# An antibody Fv against the helix and loop surface of SdhE

The site on the bacterial FAD assembly factor SdhE posed a problem of polar chemistry: an acidic loop lay between helices, and a binder had to replace the hydrogen bonds to water that it displaced. All structures and binding outcomes described here were computed, and none was measured.

Target sequence: MTTEAELNRLKWQCRRGMLELDLFLQNFLEGSYNKLPQKDQGLFAELLSNTDQDLYAWLTGQEEPSNEAFKRMVKLIRQQPKTIF

Starting Fv: VH: EVQLQESGPSLVKPSQTLSLTCSVTGDSVTEQQWSWIRKFPGNKLEYMGYIAYDGSTFYHPSLKSRISITRDTSKNQYYLQLNSVTTEDTATYYCARGLGKYWGQGTSVTVSS VL: DIVLTQSPATLSVTPGDSVSLSCRASQSIDNQLHWYQQKSHESPRLLIKYASRLLSGIPSRFSGSGSGTDFTLSINSVETEDFGMYFCQQVKNKSKTFGGGTKLEIK

Backbone model:
């Protein structure tokens, strides 16, 4: 599978239908995903398999994931500068 | 072992400003969403608002003209300020983290002349 | 503005009874509803998140169901420690409105 095909699949998976959640995920995918080590790229893809409610609660700081790798990934996503559109 | 503890006056006169402190241990005020909730006589709960990890705030519309939630990251504390109080602001005030898994013990505030 | 209506206001039962507490939302909130217990002189305790997800450490006799506008908290075989106030809370929007509560008391 090519990097372009993987990015297109991830773009699809980052569209959750919640404005704030979509901004978190899409900004990170556009700004930081390609700079990640391959292991962390896989971790981001795995994170997207969680429910919208869990992702939203984690990214807004309302809950913490029990998975330590997800805790680290959530912090990385939150550190992404907000997109200027 | 996240712990929250409210502190502040138990009696405030009408028209004054109510100021409360929540002291947090076992977590950082810069990493989570931090809320204020109050319970009126008669067992009614009101969600007052929050300060998020990035410093952004939300205030319940009924309080928006009178409420301020701030934090001091060096003291690991966050604060409630409620201006122009009336006897209707008499309540037990709670601080809480995020979705309400962690709460302070609550502090009783009476607004009376 | 989302309004949560809890019923009944008071529910009197004998230990061992099974009960259901109702929470109705004025508009659809999907599964965005939490349930709390509050005993006298204690802080609220989160029992169930997202309508049906039981928190760790909460006894399995508690369960939640519902979606949209109609939600139920069920207690199978009430124990003496279960008496107190029960609140629902919507988390669909940032106002995070609470219901008016149901008092569960000993008959």

Numbering runs sequentially along each chain. Binder residues are marked heavy or light, and unmarked residues belong to the target. Each variant was compared with the parent sequence, the best design up to that point.

Initially, heavy Q32, Q33 and L99 lined the target's G61–E64 loop, while heavy E31 and Y53 reached K75 and R78. Light N31, Y50 and R53 faced the helix bearing Q53 and D54, and light K49 formed a salt bridge with E63.

## The acidic loop and its flanking helices

With heavy L99I + light Q32L, predicted binding improved, and this variant became the parent sequence. In CDR-H3, heavy I99 kept leucine's backbone hydrogen bond to Q62 and its packing against Q62 and E63. In CDR-L1, light L32 rested against Q53, which glutamine had only grazed, and heavy Q32 gained packing against E64. Closer packing may have helped, but neither swap was tested alone.

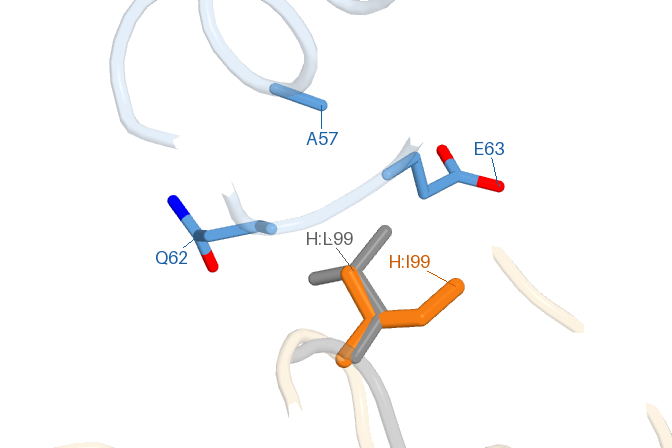
Heavy L99I beside target A57, Q62 and E63, with the old side chain gray, the new one orange and target residues blue. Each close-up shows one of several predicted models, with close polar atoms joined by dashes; the text follows the consensus of the predictions, so the two can differ.

Light L32Y + Y50K was predicted to leave the binder holding the target far less tightly. Both positions still met Q53, and light K50 in CDR-L2 added salt bridges to D54 and E63. These contacts did not explain the loss, although burying a charge in place of a ring can be costly.

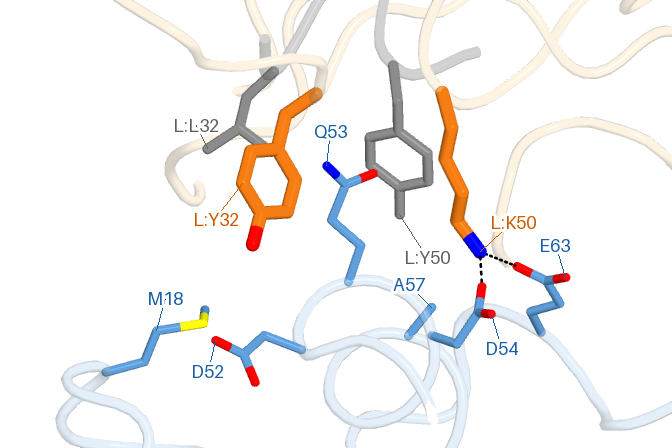
Light Y50K + L32Y near target Q53, D54 and E63.

Compared with the parent sequence, the binder carrying heavy Q33N + Y53A showed a large predicted loss of affinity. No reliable complex emerged. Heavy Q33 had bonded to the G61 backbone and leaned on Q62, while heavy Y53 in CDR-H2 had covered T60 and R78, so shortening both plausibly removed too much support.

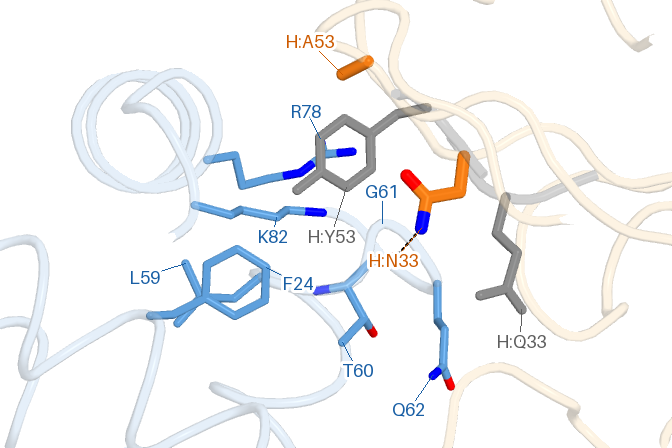
Heavy Q33N + Y53A near target T60, G61, Q62 and R78.

For heavy E31D + Q32F in CDR-H1, modelled binding improved, and both swaps were carried forward. Heavy D31 kept the K75 salt bridge but lost a backbone hydrogen bond with R78. Heavy F32 traded a hydrogen bond to E64 for packing across G61 and E64, perhaps because glycine left room for a flat ring. Heavy Q33 and Y53 also gained hydrogen bonds to the backbones of T60 and L59, respectively.

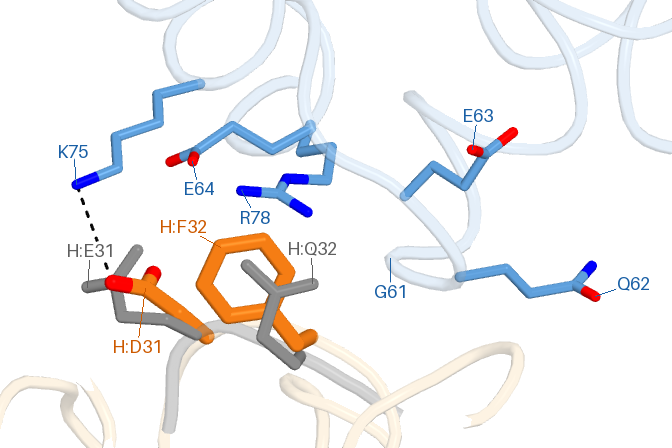
Heavy Q32F + E31D near target G61, E64, K75 and R78.

Heavy D31L + F32V + I99L with light N31D was expected to bind far less tightly. Its placement was uncertain. The swaps removed the charge facing K75 and the ring over G61, and turned Q53's hydrogen-bond partner into an acid beside an already acidic surface.

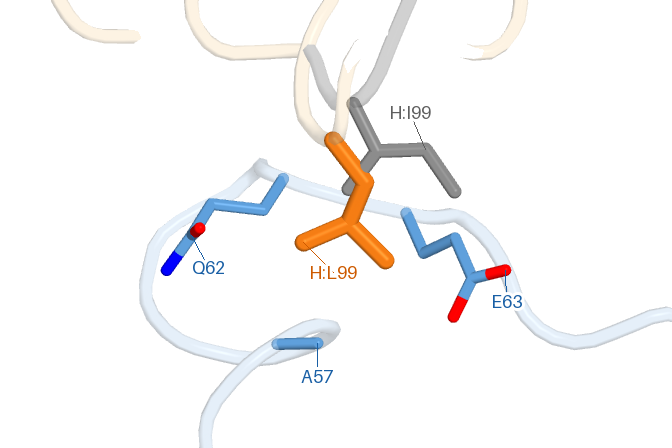
Heavy I99L near target A57, Q62 and E63.

## Contacts around Q53 and Q62

Against the parent sequence, light Y50T + K96Q showed a loss of predicted affinity. Light T50 no longer reached Q53, and light Q96 in CDR-L3 lost lysine's hydrogen bond to Q62. Both replacements were apparently too short.

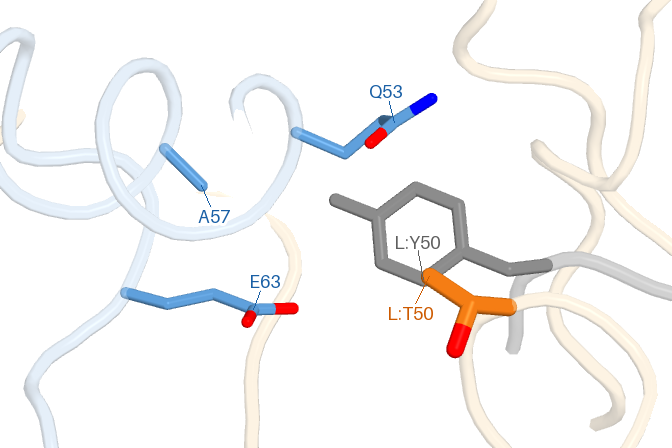
Light Y50T near target Q53, A57 and E63.

With heavy D31Y + light L32I, computed binding was essentially unchanged, and the parent sequence was retained. Heavy Y31 replaced the salt bridge with packing along K75 and R78 and a backbone hydrogen bond with R78, whereas light I32 largely withdrew from Q53. Gains and losses may have cancelled.

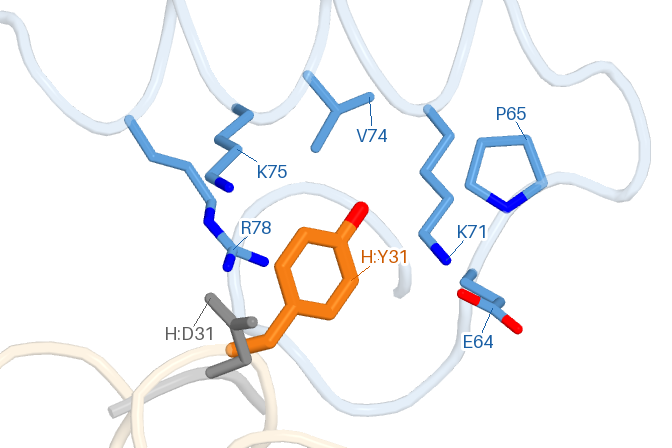
Heavy D31Y near target K75 and R78.

Heavy F32L + I99K left the binder attached less tightly in the prediction. Heavy L32 touched G61 but not E64, and heavy K99 kept the backbone bond to Q62 without packing against that residue. The lysine formed no salt bridge, suggesting that coverage of the loop mattered more than added positive charge here.

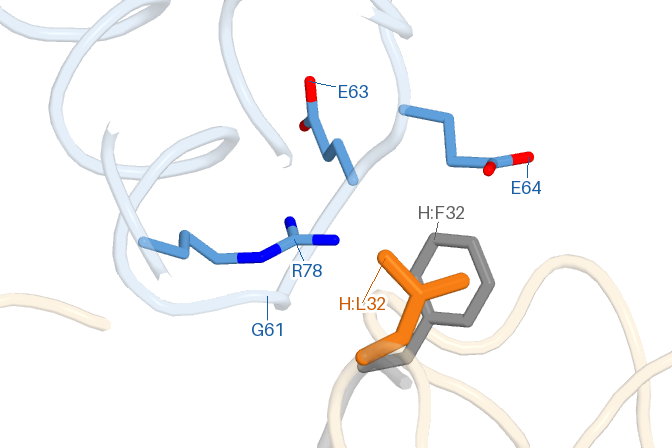
Heavy F32L near target G61, E63 and E64.

The binder carrying heavy G98N + I99H with light N31S + Y50G showed a steep drop in predicted affinity. It could not be placed reliably. Larger polar groups may have crowded CDR-H3, where heavy G98 had skimmed G61 and Q62, while two partners of Q53 were cut back.

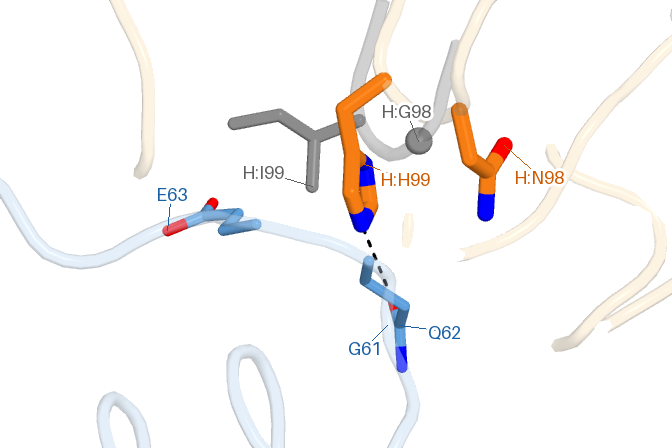
Heavy I99H + G98N near target G61, Q62 and E63.

For heavy Q33S + light K94D, predicted binding stayed about level, and neither swap was kept. Heavy S33 lost the bond to T60 but preserved the backbone bond to G61 and hydrogen-bonded to Q62, which may have compensated. Light K94 had only brushed Y56, and aspartate made no lasting contact.

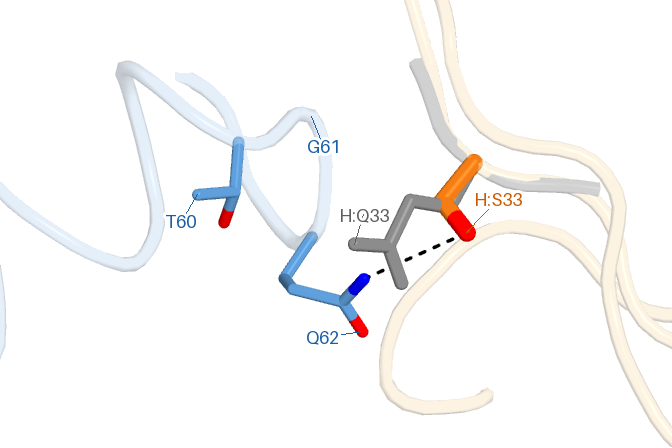
Heavy Q33S near target T60, G61 and Q62.

Heavy F32Q + light L32Q, restoring both original glutamines, was modelled as binding less tightly. Heavy Q32 regained its hydrogen bond to E64 but left G61, and light Q32 scarcely reached Q53. The bonds to the L59 and T60 backbones also disappeared. Together, these positions appeared to favor hydrophobic packing.

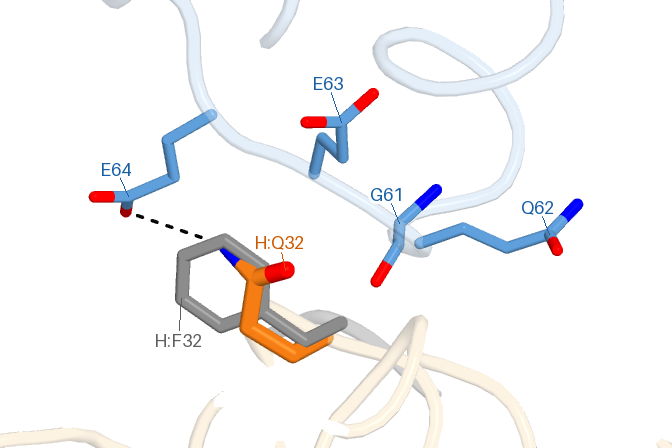
Heavy F32Q near target G61 and E64.

## CDR-H2 and the surface at T60 and R78

Relative to the parent sequence, heavy Y53W + G98D + I99T with light N31A showed a large loss of computed affinity. Heavy W53 reached F24 and stayed against R78, but gave up T60 and the bond to L59. Heavy D98 pressed an acid against Q62 in the acidic loop, heavy T99 lost packing there, and light A31 could not hydrogen-bond to Q53. Any of these could have contributed.

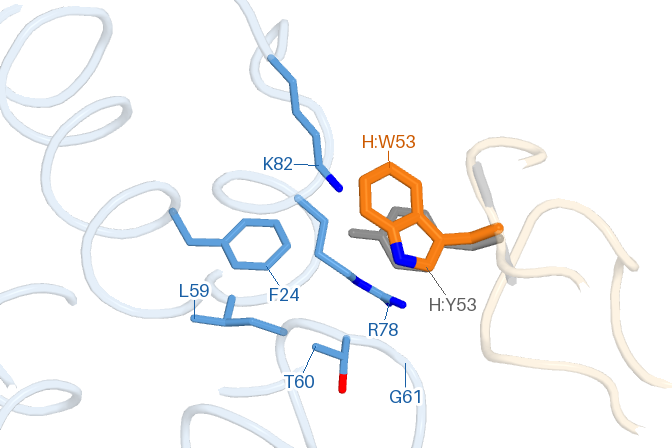
Heavy Y53W near target F24, L59, T60 and R78.

With heavy Y53R and light N31K + Y50L + R53Q, predicted binding deteriorated sharply. No dependable pose was found. Heavy R53 would have brought positive charge toward R78, while the light swaps replaced two partners of Q53 and removed the charge paired with D54.

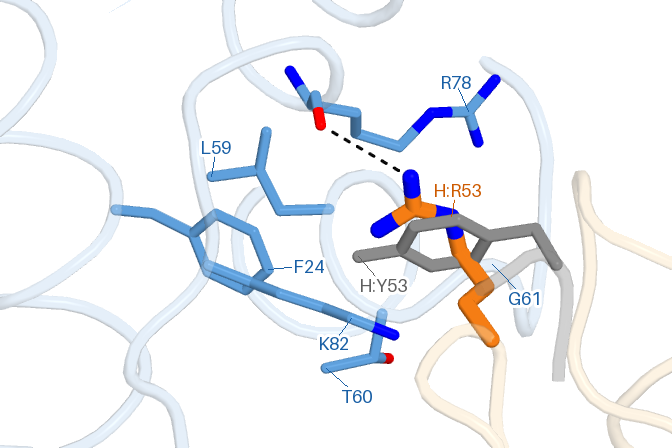
Heavy Y53R near target T60 and R78.

Heavy F32T + Y53R with light L32I + R53S was expected to hold the target far less tightly. The complex was again ill-defined. Losing the rings over the loop and R78, along with the D54 salt bridge, was a plausible cause.

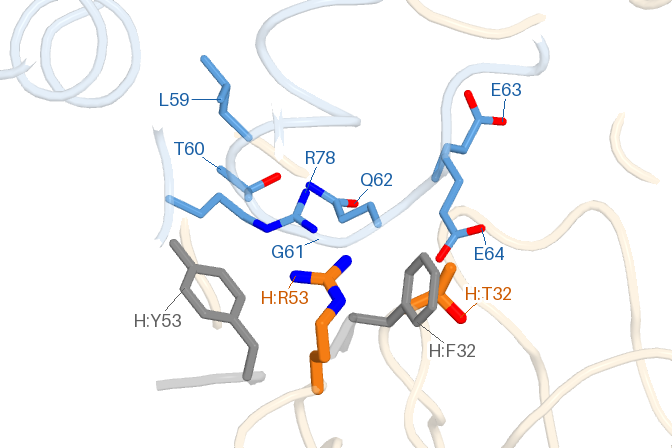
Heavy Y53R + F32T near target T60, G61, E64 and R78.

The binder carrying heavy Q33L + Y53W showed lower predicted affinity than the parent sequence. Heavy L33 kept the backbone bond to G61, and heavy W53 contacted F24, T60 and R78, hydrogen-bonding to the R78 backbone. The bonds to L59 and T60 were lost, but the contacts gave no clear explanation.

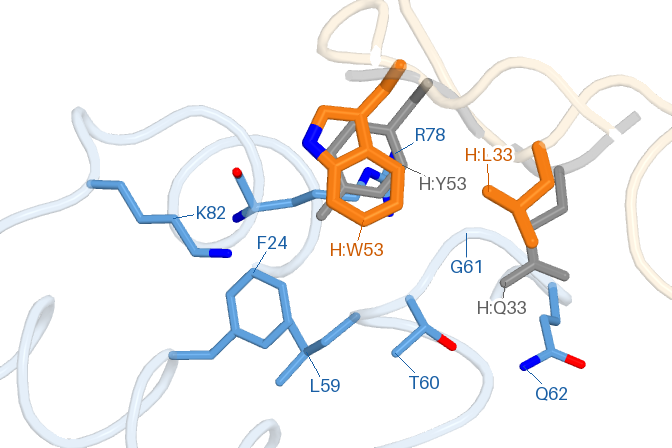
Heavy Y53W + Q33L near target F24, T60, G61 and R78.

## The periphery and the Q53 helix

For heavy S28K in CDR-H1, predicted binding improved, and the swap joined the parent sequence. Neither side chain made steady contact with the target. Heavy D31 gained a backbone bond with R78, while the bonds to L59 and T60 lapsed. These shifts did not explain the gain; long-range attraction to the acidic loop was one possibility.

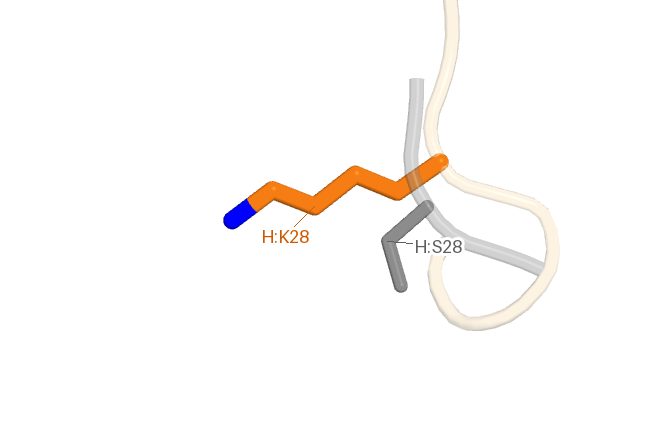
Heavy S28K, with no target residue near enough to be drawn.

Heavy A52G with light D30S + L32W + K92Y was predicted to bind more tightly and was carried forward. Where leucine had met only Q53, light W32 spanned M18, Q53 and Y56. The other three positions had no persistent target contact before or after. The broad indole was thus the likeliest contributor, although it was not tested alone.

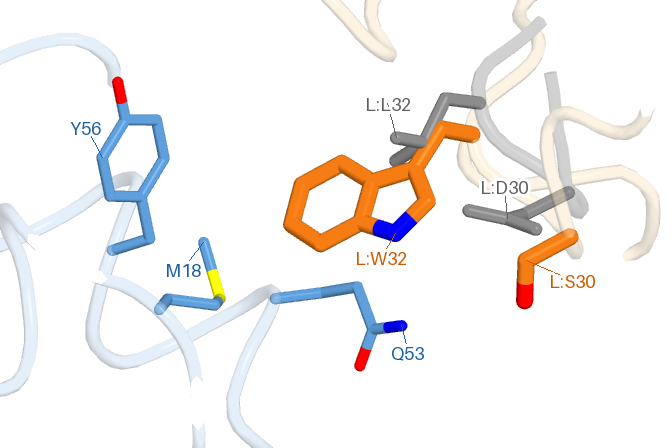
Light L32W + D30S near target M18, Q53 and Y56.

Compared with the parent sequence, heavy F32M + G98A with light Y50T + K94S showed a large predicted loss of affinity. Heavy M32 spread over more of the loop and heavy A98 met Q62, but heavy I99 lost its backbone bond to Q62 and its contact with E63, perhaps displaced by the new methyl group. Light T50 fell short of Q53, and light S94 lost a salt bridge to E20 that lysine made in this parent.

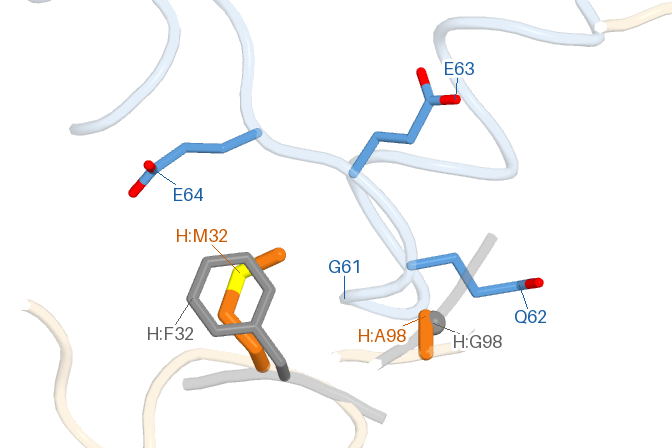
Heavy F32M + G98A near target G61, Q62, E63 and E64.

## What the predictions favored

The best design combined heavy S28K + E31D + Q32F + A52G + L99I with light D30S + Q32W + K92Y. Its interface was modelled confidently, and its predicted binding was far better than that of the starting Fv.

Final Fv: VH: EVQLQESGPSLVKPSQTLSLTCSVTGDKVTDFQWSWIRKFPGNKLEYMGYIGYDGSTFYHPSLKSRISITRDTSKNQYYLQLNSVTTEDTATYYCARGIGKYWGQGTSVTVSS VL: DIVLTQSPATLSVTPGDSVSLSCRASQSISNWLHWYQQKSHESPRLLIKYASRLLSGIPSRFSGSGSGTDFTLSINSVETEDFGMYFCQQVYNKSKTFGGGTKLEIK

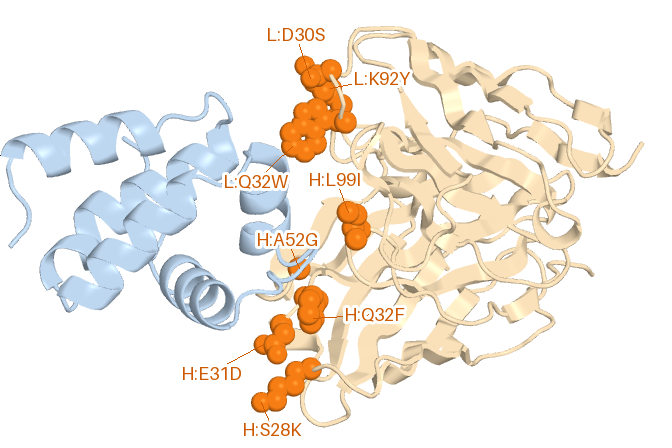
The final complex, with the target pale blue, the binder pale orange and side chains that differ from the start as orange spheres.

The predictions favored backbone hydrogen bonds from heavy 33 and 99 to G61 and Q62, with isoleucine at heavy 99 and glycine at heavy 98. They favored aromatic side chains around this core: heavy F32 against E64, heavy Y53 over T60 and R78, light Y50 against Q53, and light W32 across M18, Q53 and Y56.

Charge pairing completed the interface, with light K49, R53 and K94 facing E63, D54 and E20, and heavy D31 facing K75. Light N31 and K96 supplied hydrogen bonds to Q53 and Q62. Tyrosine at heavy 31 and serine at heavy 33 appeared tolerable.

The predictions argued against replacing heavy F32, heavy Y53 or light Y50, enlarging heavy G98, or putting polar side chains at heavy 99, although all of that evidence came from combined swaps.